The starting design is an antibody Fv set against a sigma factor-like helix-turn-helix DNA-binding protein from Weissella confusa.

Target: MVEALSVLPDIERKVILLKYIQVLQWFAVSDRLHLSERRLQQIMHKALNDFGIAYSETLREKPQERL

Starting design: VH: QVQLQETGGGLVQPGGSMKISCVTSGFTLSYNAASWVRQSPGKGLEWVAEIFFLIGETTTYYAPSVKGRFTVSRDDSQNMVYLQMNNLRAEDTGIYYCAQPEGGIDYMAYWGQGTTVTVSS VL: DIVLTQTPLTLPVSPGQRATISCRASQSLLDFGSDQLNWYQQKPGQPPKLLVHAASNLASGVPARFSGSGSGTDFTLTIHPVEPEDFATYYCQQGGGDTVTFGGGTKLEIK

Predicted complex (target, then binder):
């Protein structure tokens, strides 16, 4: 996991680490990085795509598995 | 190919309500982020609202001109994004586009053809 | 809101020449080394089409005659050489703050 994060742009890696490893709330991430919460959503959306986490794994591809 | 199509526009009286829809087709990550942008001759392009659904969490954002009157939402079972518009005003008249990012691109890579909303007596 | 001011409002050029369109932001658009400024092309009766994102990155399928440059508050879209299909309206857009805003547009016209 650490090696997979190292290929991400610095800002994307920082957002993932602060939000999901250090488990900060979005307002705290926003304060820490001096970015709006809205901008953080954009960065996170791109980070999920860059990290290979597909939206369909959380939603669309799983309906097939429930059959 | 992501394809977007808006529906539900039409004529509505000031103070009225209208719900417009955006259906997506194609197998993309774009389903988890969407924006509404409108266009009028007097104001050009104007961002209206935005919705994200990322890792089980939904967040929404609105332009000041529509906040409190408009609500963006989604229905995953139908691949739909909605815009509920209440207390409509003449200045809300325009062509309403839905738009989505492409994976690896930050903003508005895909656009629908638009649906026209006319607020007039 | 961040105001984007585009100049000129109308730009007459001949095919084969260079077109330069300016966008000035009321605040810096730079965050973490990336300028949050995009460029779109729009032809009559069509939705906008993304040309450039993050100030200088061409979108997929956009010809190399388009280029974006600038940083902070001052940005430029350059078309060289201008082709007949490039006559359209061009918009800059920022999306890195609390809201999203567009410039007023620049209409590229045949001279």
């Amino acid at each position: 996991m650490v090696e997979a994060l190292s290929v991400l742009p610095d800002i994307e890696r920082k957002v993932i680490l602060l939000k999901y490893i250090q488990v900060l709330q979005w307002f705290a991430v926003s304060d820490r990085l001096h970015l709006s919460e809205r901008r953080l959503q954009q960065i996170m959306h791109k980070a999920l795509n860059d990290f290979g986490i597909a939206y369909s794994e959380t939603l669309r591809e799983k309906p097939q598995e429930r059959l | 190919q992501v394809q977007l199509q808006e529906t539900g526009g039409g004529l509505v009286q000031p103070g009225g309500s209208m719900k417009i829809s955006c259906v997506t087709s194609g197998f993309t990550l774009s389903y988890n982020a969407a924006s509404w942008v409108r266009q009028s001759p007097g104001k050009g392009l104007e961002w209206v609202a935005e919705i994200f659904f990322l890792i089980g969490e939904t967040t929404t954002y609105y332009a000041p001109s529509v906040k409190g009157r408009f609500t963006v939402s989604r229905d995953d079972s139908q691949n739909m994004v909605y815009l509920q518009m209440n207390n409509l005003r003449a200045e809300d008249t325009g062509i309403y586009y839905c738009a989505q990012p492409e994976g690896g691109i930050d903003y508005m890579a895909y656009w629908g053809q638009g649906t026209t909303v006319t607020v007039s007596s | 809101d961040i105001v984007l001011t585009q100049t000129p409002l109308t730009l007459p050029v001949s095919p084969g020449q260079r077109a330069t369109i300016s966008c000035r932001a009321s605040q810096s658009l730079l965050d973490f080394g990336s300028d949050q400024l995009n460029w779109y092309q729009q032809k009559p009766g069509q939705p906008p089409k993304l040309l450039v994102h993050a100030a200088s990155n061409l979108a997929s399928g956009v010809p190399a005659r388009f280029s974006g440059s600038g940083s902070g508050t001052d940005f430029t879209l350059t078309i060289h050489p201008v082709e007949p299909e490039d006559f359209a309206t061009y918009y800059c857009q920022q999306g890195g703050g609390d809201t999203v805003t567009f410039g007023g547009g620049t209409k590229l016209e045949i001279k």

All structures and binding outcomes here are computer predictions rather than measurements. Binder residues carry HC (heavy chain) or LC (light chain) and are numbered sequentially along each chain. Unprefixed residues belong to the target.

CDR-H2 lays HC F52, HC L54 and HC I55 across the target's Y20 and the helix face from Q41 to L48. HC E50 and LC D31 form salt bridges with R38 and R39 respectively, while the CDR-L3 backbone hydrogen-bonds to S36, R38 and Q42. Each candidate is made from the best design so far, the incumbent, and compared with it.

LC D31 touches L35 and pairs with R39, and LC F32 rests on I11 and L35. How do LC D31Y and LC F32L rate for predicted binding?

Very harmful, most likely. No reliable pose emerges, so contacts cannot explain the loss or assign it to either replacement.

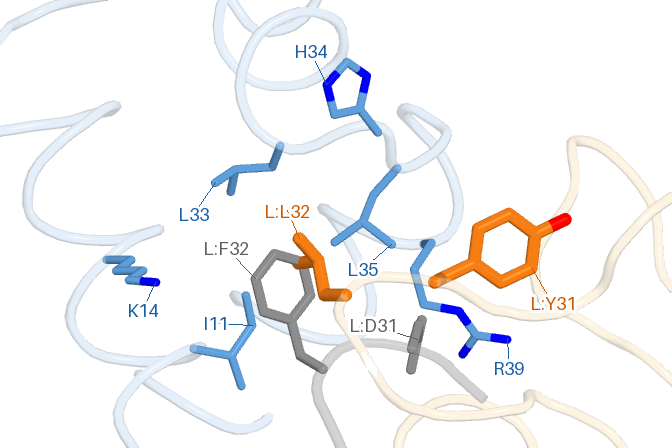
LC D31Y and LC F32L near I11, L35 and R39, with old side chains gray, new ones orange and target residues blue. Only one of the repeated predictions is pictured each time, with dashes for its possible hydrogen bonds; the text follows the consensus of the predictions, so the two can differ.

HC F52 lies against Q41 and Q42, and HC E57 hydrogen-bonds to W26. Do HC F52T and HC E57W raise, lower or preserve predicted binding?

They lower it. The threonine hydrogen-bonds to Q41 and the tryptophan meets W26 and Q41, but the pose shifts. HC L54 leaves L48 and HC I55 leaves Y20, which may outweigh those gains.

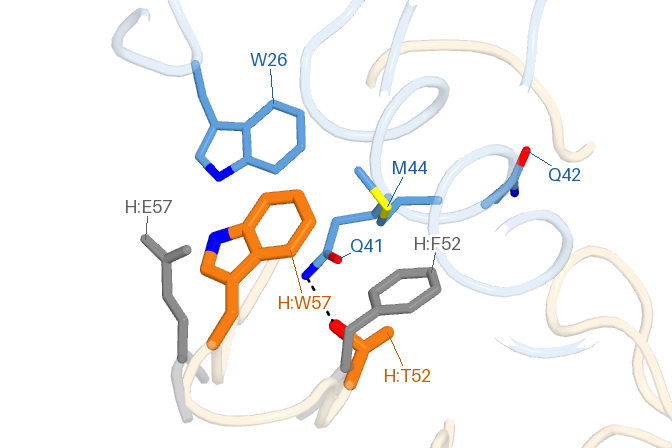
HC F52T and HC E57W beside W26, Q41 and Q42.

HC F27 has no lasting target contact, and HC G104 grazes K46, N49 and D50. How does a candidate with HC F27R and HC G104Y compare in predicted affinity?

It falls short of the incumbent. The tyrosine reaches H45 and the arginine finds no steady partner, leaving the decline unexplained.

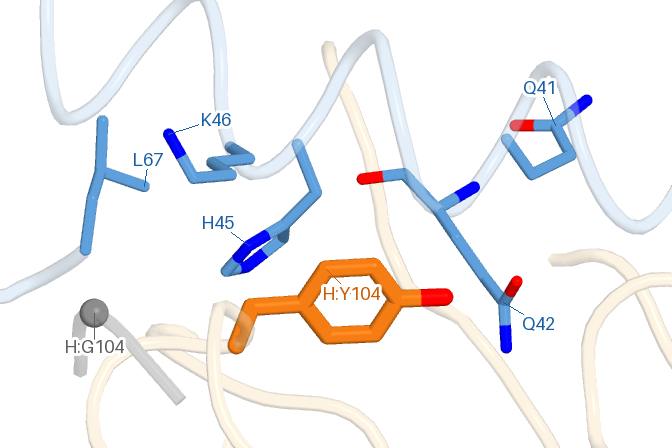
HC G104Y near H45 and K46, with the old binder laid onto the new pose.

HC A33 touches H45, and HC T59 touches Q41. Do HC A33L and HC T59L sacrifice predicted binding strength?

Yes, strength is lost. The leucines meet Q42 and Q41 respectively, and new hydrogen bonds form nearby, but HC L54 loses L48 and HC E57 loses W26. The added bulk may displace neighbors.

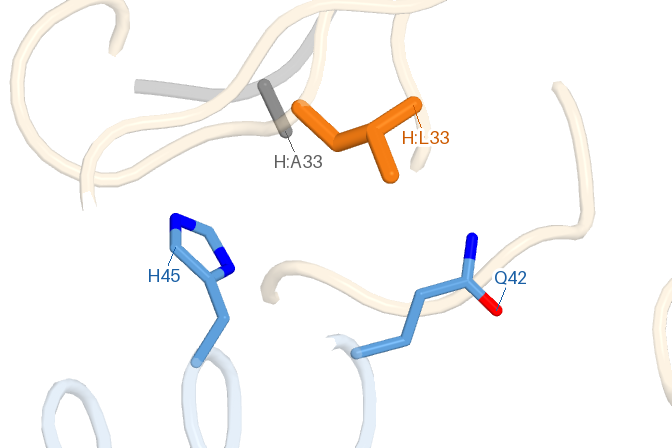
HC A33L near Q42 and H45, with the old binder laid onto the new pose.

Is the binder expected to be worse after HC A33R and HC E57L, which replace residues contacting H45 and W26 respectively?

Yes, it is predicted to bind worse. The arginine hydrogen-bonds to H45 but brings positive charge close to R38, and the leucine only brushes W26. Charge repulsion plausibly contributes.

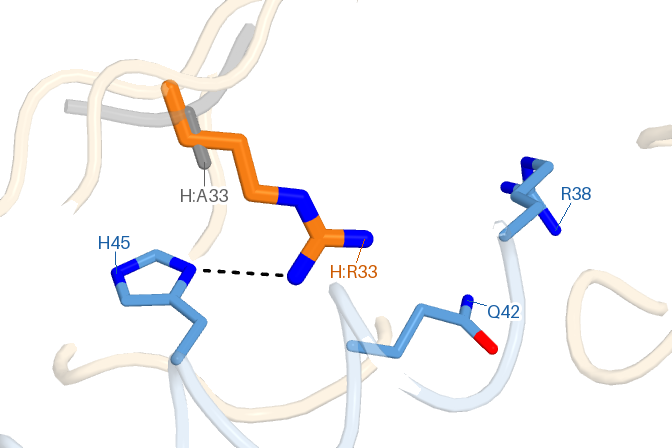
HC A33R among R38, Q42 and H45.

HC E50 pairs with R38, while HC D106 scarcely reaches R39. How do HC E50L and HC D106E rate for modelled binding?

Very harmful, most likely. The candidate has no dependable pose. Leucine cannot balance the charge of R38, making the lost salt bridge a likely cause, though neither replacement is tested alone.

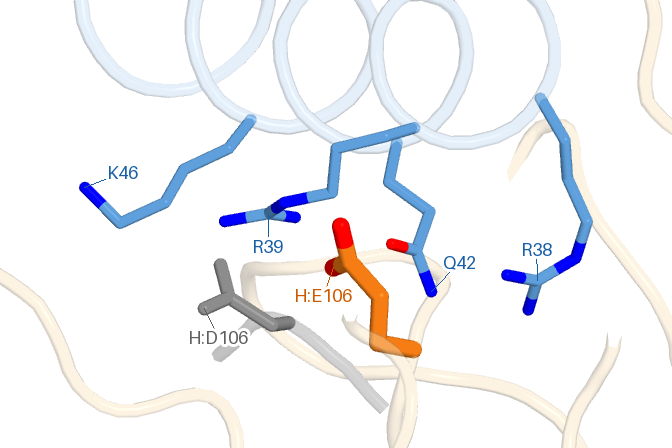
HC D106E near R38, R39 and Q42, with the candidate laid onto the earlier design's pose.

HC L29 touches N49, HC F52 covers Q41 and Q42, and HC G104 skims K46, N49 and D50. What do HC L29F, HC F52Y and HC G104L do to predicted binding?

They lower it. All three add bulk, but the pose is too uncertain to show whether crowding is responsible.

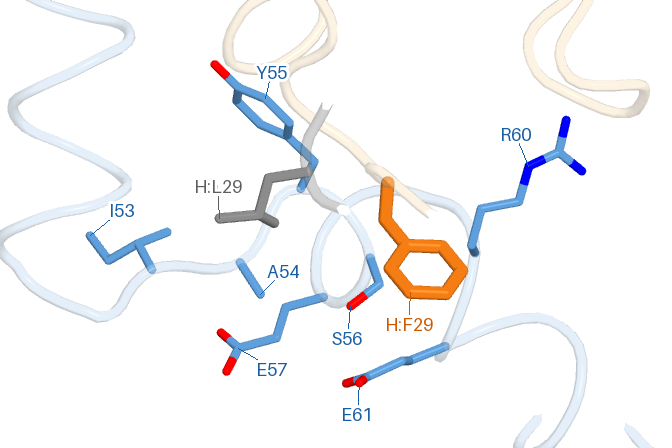
HC L29F near target I53, Y55 and E57, with the candidate laid onto the earlier design's pose.

HC P101 rests on H45, LC F32 on I11 and L35, and the LC G97 backbone bonds to S36 and R38. How does predicted affinity compare after HC P101L, LC F32V and LC G97L?

It closely matches the incumbent, which stays. HC L101 only grazes H45, but LC V32 keeps both hydrophobic contacts and LC L97 keeps the backbone bond to R38, which may suffice.

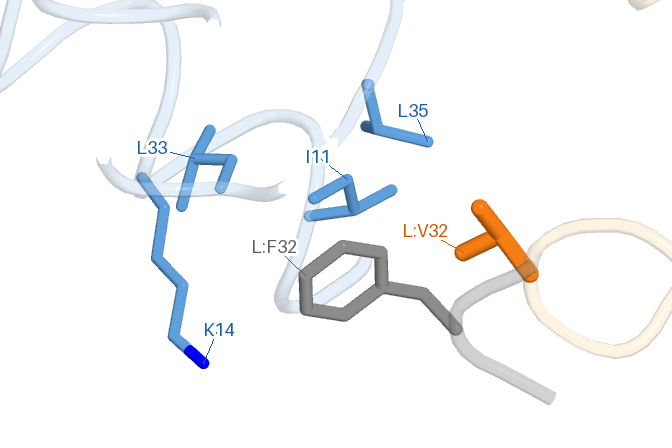
LC F32V beside I11 and L35.

HC F52 contacts Q41 and Q42, HC Y107 has no steady target partner, and LC G96 brushes S36, R38, R39 and Q42. Do HC F52M, HC Y107P and LC G96A sacrifice computed binding strength?

Yes, it drops. The methionine keeps only Q41, the alanine backbone bonds to S36, and the pose shifts. Proline makes no steady contact but might reshape CDR-H3 by restricting its backbone.

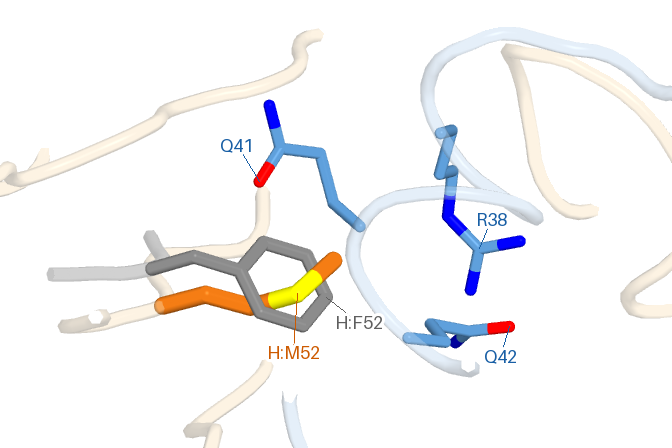
HC F52M beside R38, Q41 and Q42.

HC N32 lacks a steady contact, while HC L54 nestles among Q41, M44, H45 and L48. Is the binder predicted to be worse after HC N32D and HC L54K?

Yes, it is. Both new side chains merely graze the target, and HC I55 loses Y20 and L48. A charged lysine probably suits this largely hydrophobic patch poorly.

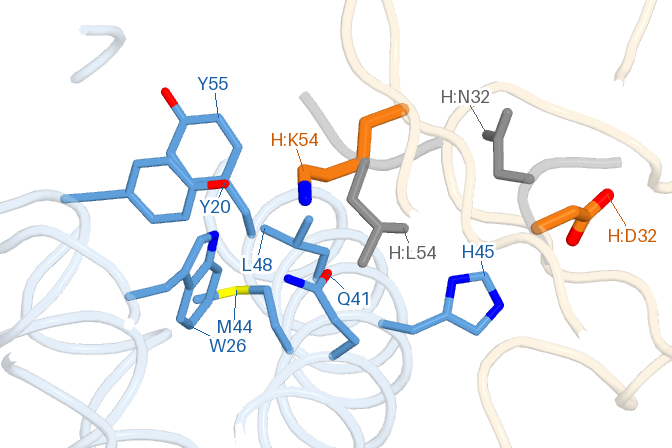
HC N32D and HC L54K near Y20, M44, H45 and L48.

HC F27 makes no stable contact, and LC D31 meets L35 and R39. How do HC F27Y and LC D31T rate for predicted binding?

Neutral, most likely, and neither is kept. The tyrosine gains no steady contact. The threonine still touches L35 without the salt bridge to R39, suggesting that this bridge is dispensable.

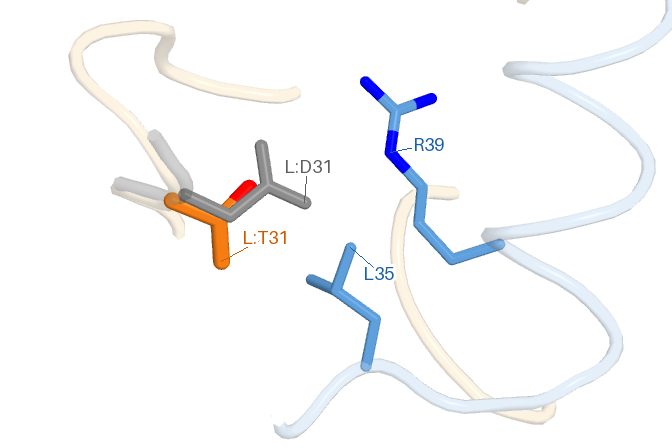
LC D31T beside L35 and R39.

HC N32 has no regular target partner, and LC F32 lies on I11 and L35. Do HC N32S and LC F32Y raise, lower or preserve expected binding?

They raise it, and this candidate becomes the incumbent. The tyrosine keeps the ring's packing and adds a hydrogen bond to the target's L33 backbone. The serine only skims H45, but neighboring HC Y31 now engages H45 and N49. Either loop could supply the gain.

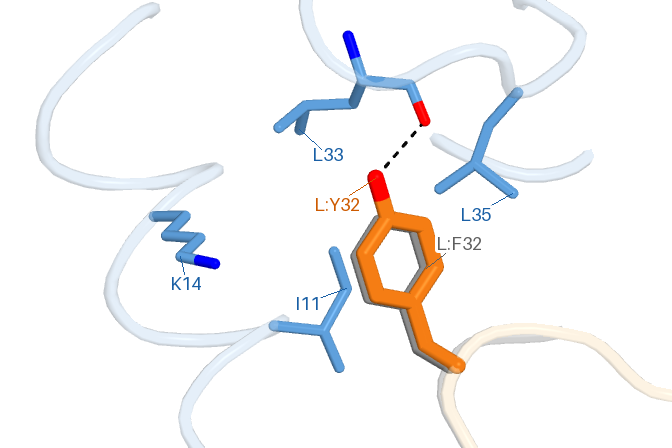
LC F32Y beside target I11, L33 and L35.

LC Y32 now contacts I11, L35 and the L33 backbone, while LC G96 lightly touches S36, R38, R39 and Q42. How does predicted affinity compare after LC Y32K and LC G96A?

It falls short of the incumbent. The lysine keeps L33 and L35 but loses I11. The alanine backbone bonds to S36, while its neighbors lose bonds to Q42 and S36. Both changes may contribute.

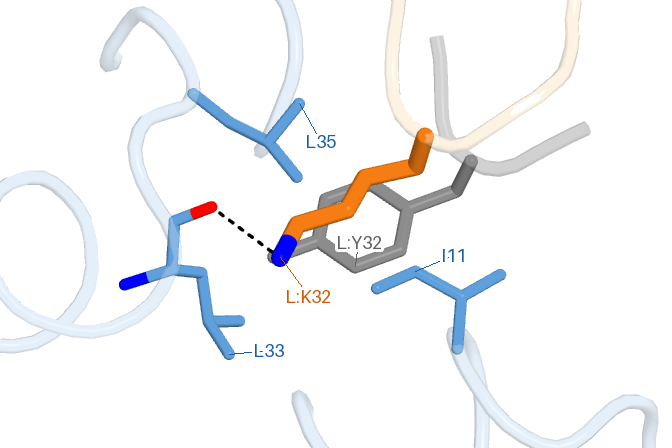
LC Y32K beside target I11, L33 and L35.

HC Y31 contacts H45, L48 and N49, the LC G95 backbone bonds to R38 and Q42, and LC G96 makes only glancing contacts. Do HC Y31N, LC G95T and LC G96D sacrifice predicted binding strength?

No, strength improves, and all three carry forward. The asparagine keeps L48, the threonine keeps the R38 bond, and the aspartate grazes S36 and R39. The benefit may be indirect: HC I105 now meets K46, and HC D106 pairs with R38 and touches Q42, although the bond from HC E57 to W26 and some packing against H45 disappear.

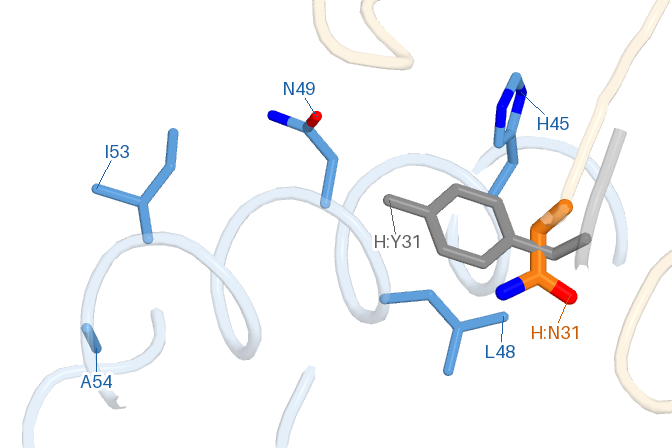
HC Y31N near H45, L48 and N49.

HC F52 sits on Q41 and Q42, and LC Y32 touches I11 and L35 while bonding to the L33 backbone. Is the binder expected to be worse after HC F52L and LC Y32F?

No, predicted binding is about the same, and the incumbent stays. The leucine meets Q41 and H45, and the phenylalanine covers I11, L33 and L35. Packing may offset the missing hydrogen bond.

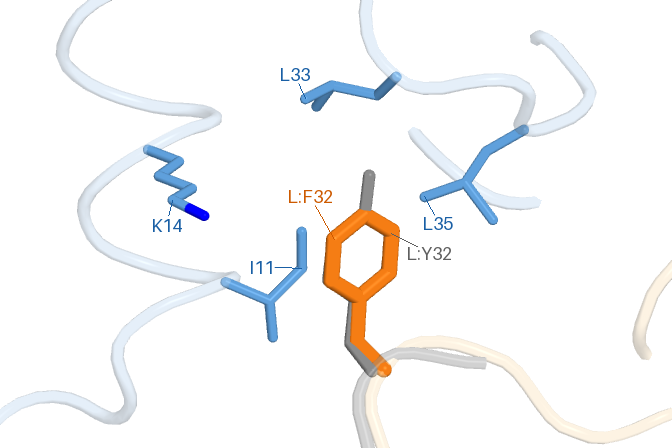
LC Y32F beside target I11, L33 and L35.

HC I55 leans on Y20 and L48, and the HC G103 backbone bonds to N49. How do HC I55L and HC G103S rate for predicted binding?

Beneficial, most likely, and both are kept. The leucine holds the same partners, while the serine only brushes N49. Leucine's different branching may fit better, but the contacts do not explain the gain.

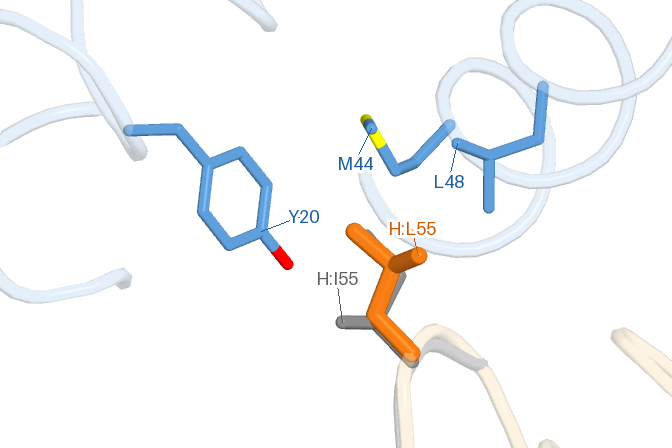
HC I55L beside Y20, M44 and L48.

HC T59 touches and hydrogen-bonds to Q41, while HC Y107 has no lasting contact. Do HC T59F and HC Y107I raise, lower or preserve predicted binding?

They lower it greatly. The phenylalanine meets W26 and Q41 without that bond, and the isoleucine finds no steady partner. HC N31 and HC L54 lose L48 and HC F52 loses Q42, suggesting that the bulky ring unsettles nearby packing, though HC Y107I may also matter.

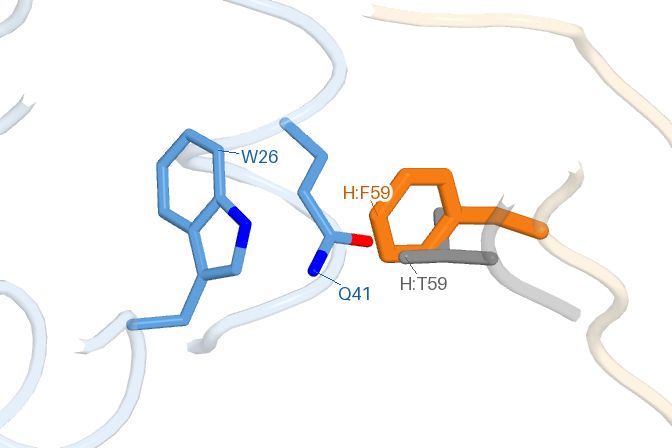
HC T59F beside W26 and Q41.

The best design overall, predicted to bind far better than the start, combines HC Y31N, HC N32S, HC I55L and HC G103S with LC F32Y, LC G95T and LC G96D.

Final design: VH: QVQLQETGGGLVQPGGSMKISCVTSGFTLSNSAASWVRQSPGKGLEWVAEIFFLLGETTTYYAPSVKGRFTVSRDDSQNMVYLQMNNLRAEDTGIYYCAQPESGIDYMAYWGQGTTVTVSS VL: DIVLTQTPLTLPVSPGQRATISCRASQSLLDYGSDQLNWYQQKPGQPPKLLVHAASNLASGVPARFSGSGSGTDFTLTIHPVEPEDFATYYCQQTDGDTVTFGGGTKLEIK

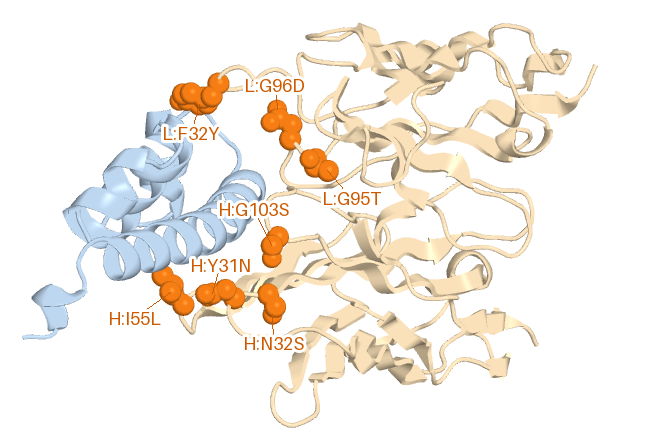
The final complex, with the target pale blue, the binder pale orange and side chains that differ from the start as orange spheres.

Because replacements come in groups, preferences at single positions remain inferences. The predictions favor leucines at HC 54 and HC 55 against Y20, M44 and L48, with phenylalanine or leucine at HC 52 and a small hydrogen-bonding residue at HC 59 against Q41. Around R38 and R39, they favor the acidic HC E50 and HC D106, supported by LC Q36, HC Y61 and CDR-L3 backbone bonds to S36 and R38. At LC 32 they favor hydrophobic packing against I11 and L35, with tyrosine also able to bond to the target's backbone.

They disfavor positive charge at HC 33, HC 54 or LC 32, bulky hydrophobic residues at HC 59 or HC 104, and removal of the acid at HC 50. New contacts tend not to pay when CDR-H2 loses its hold on L48.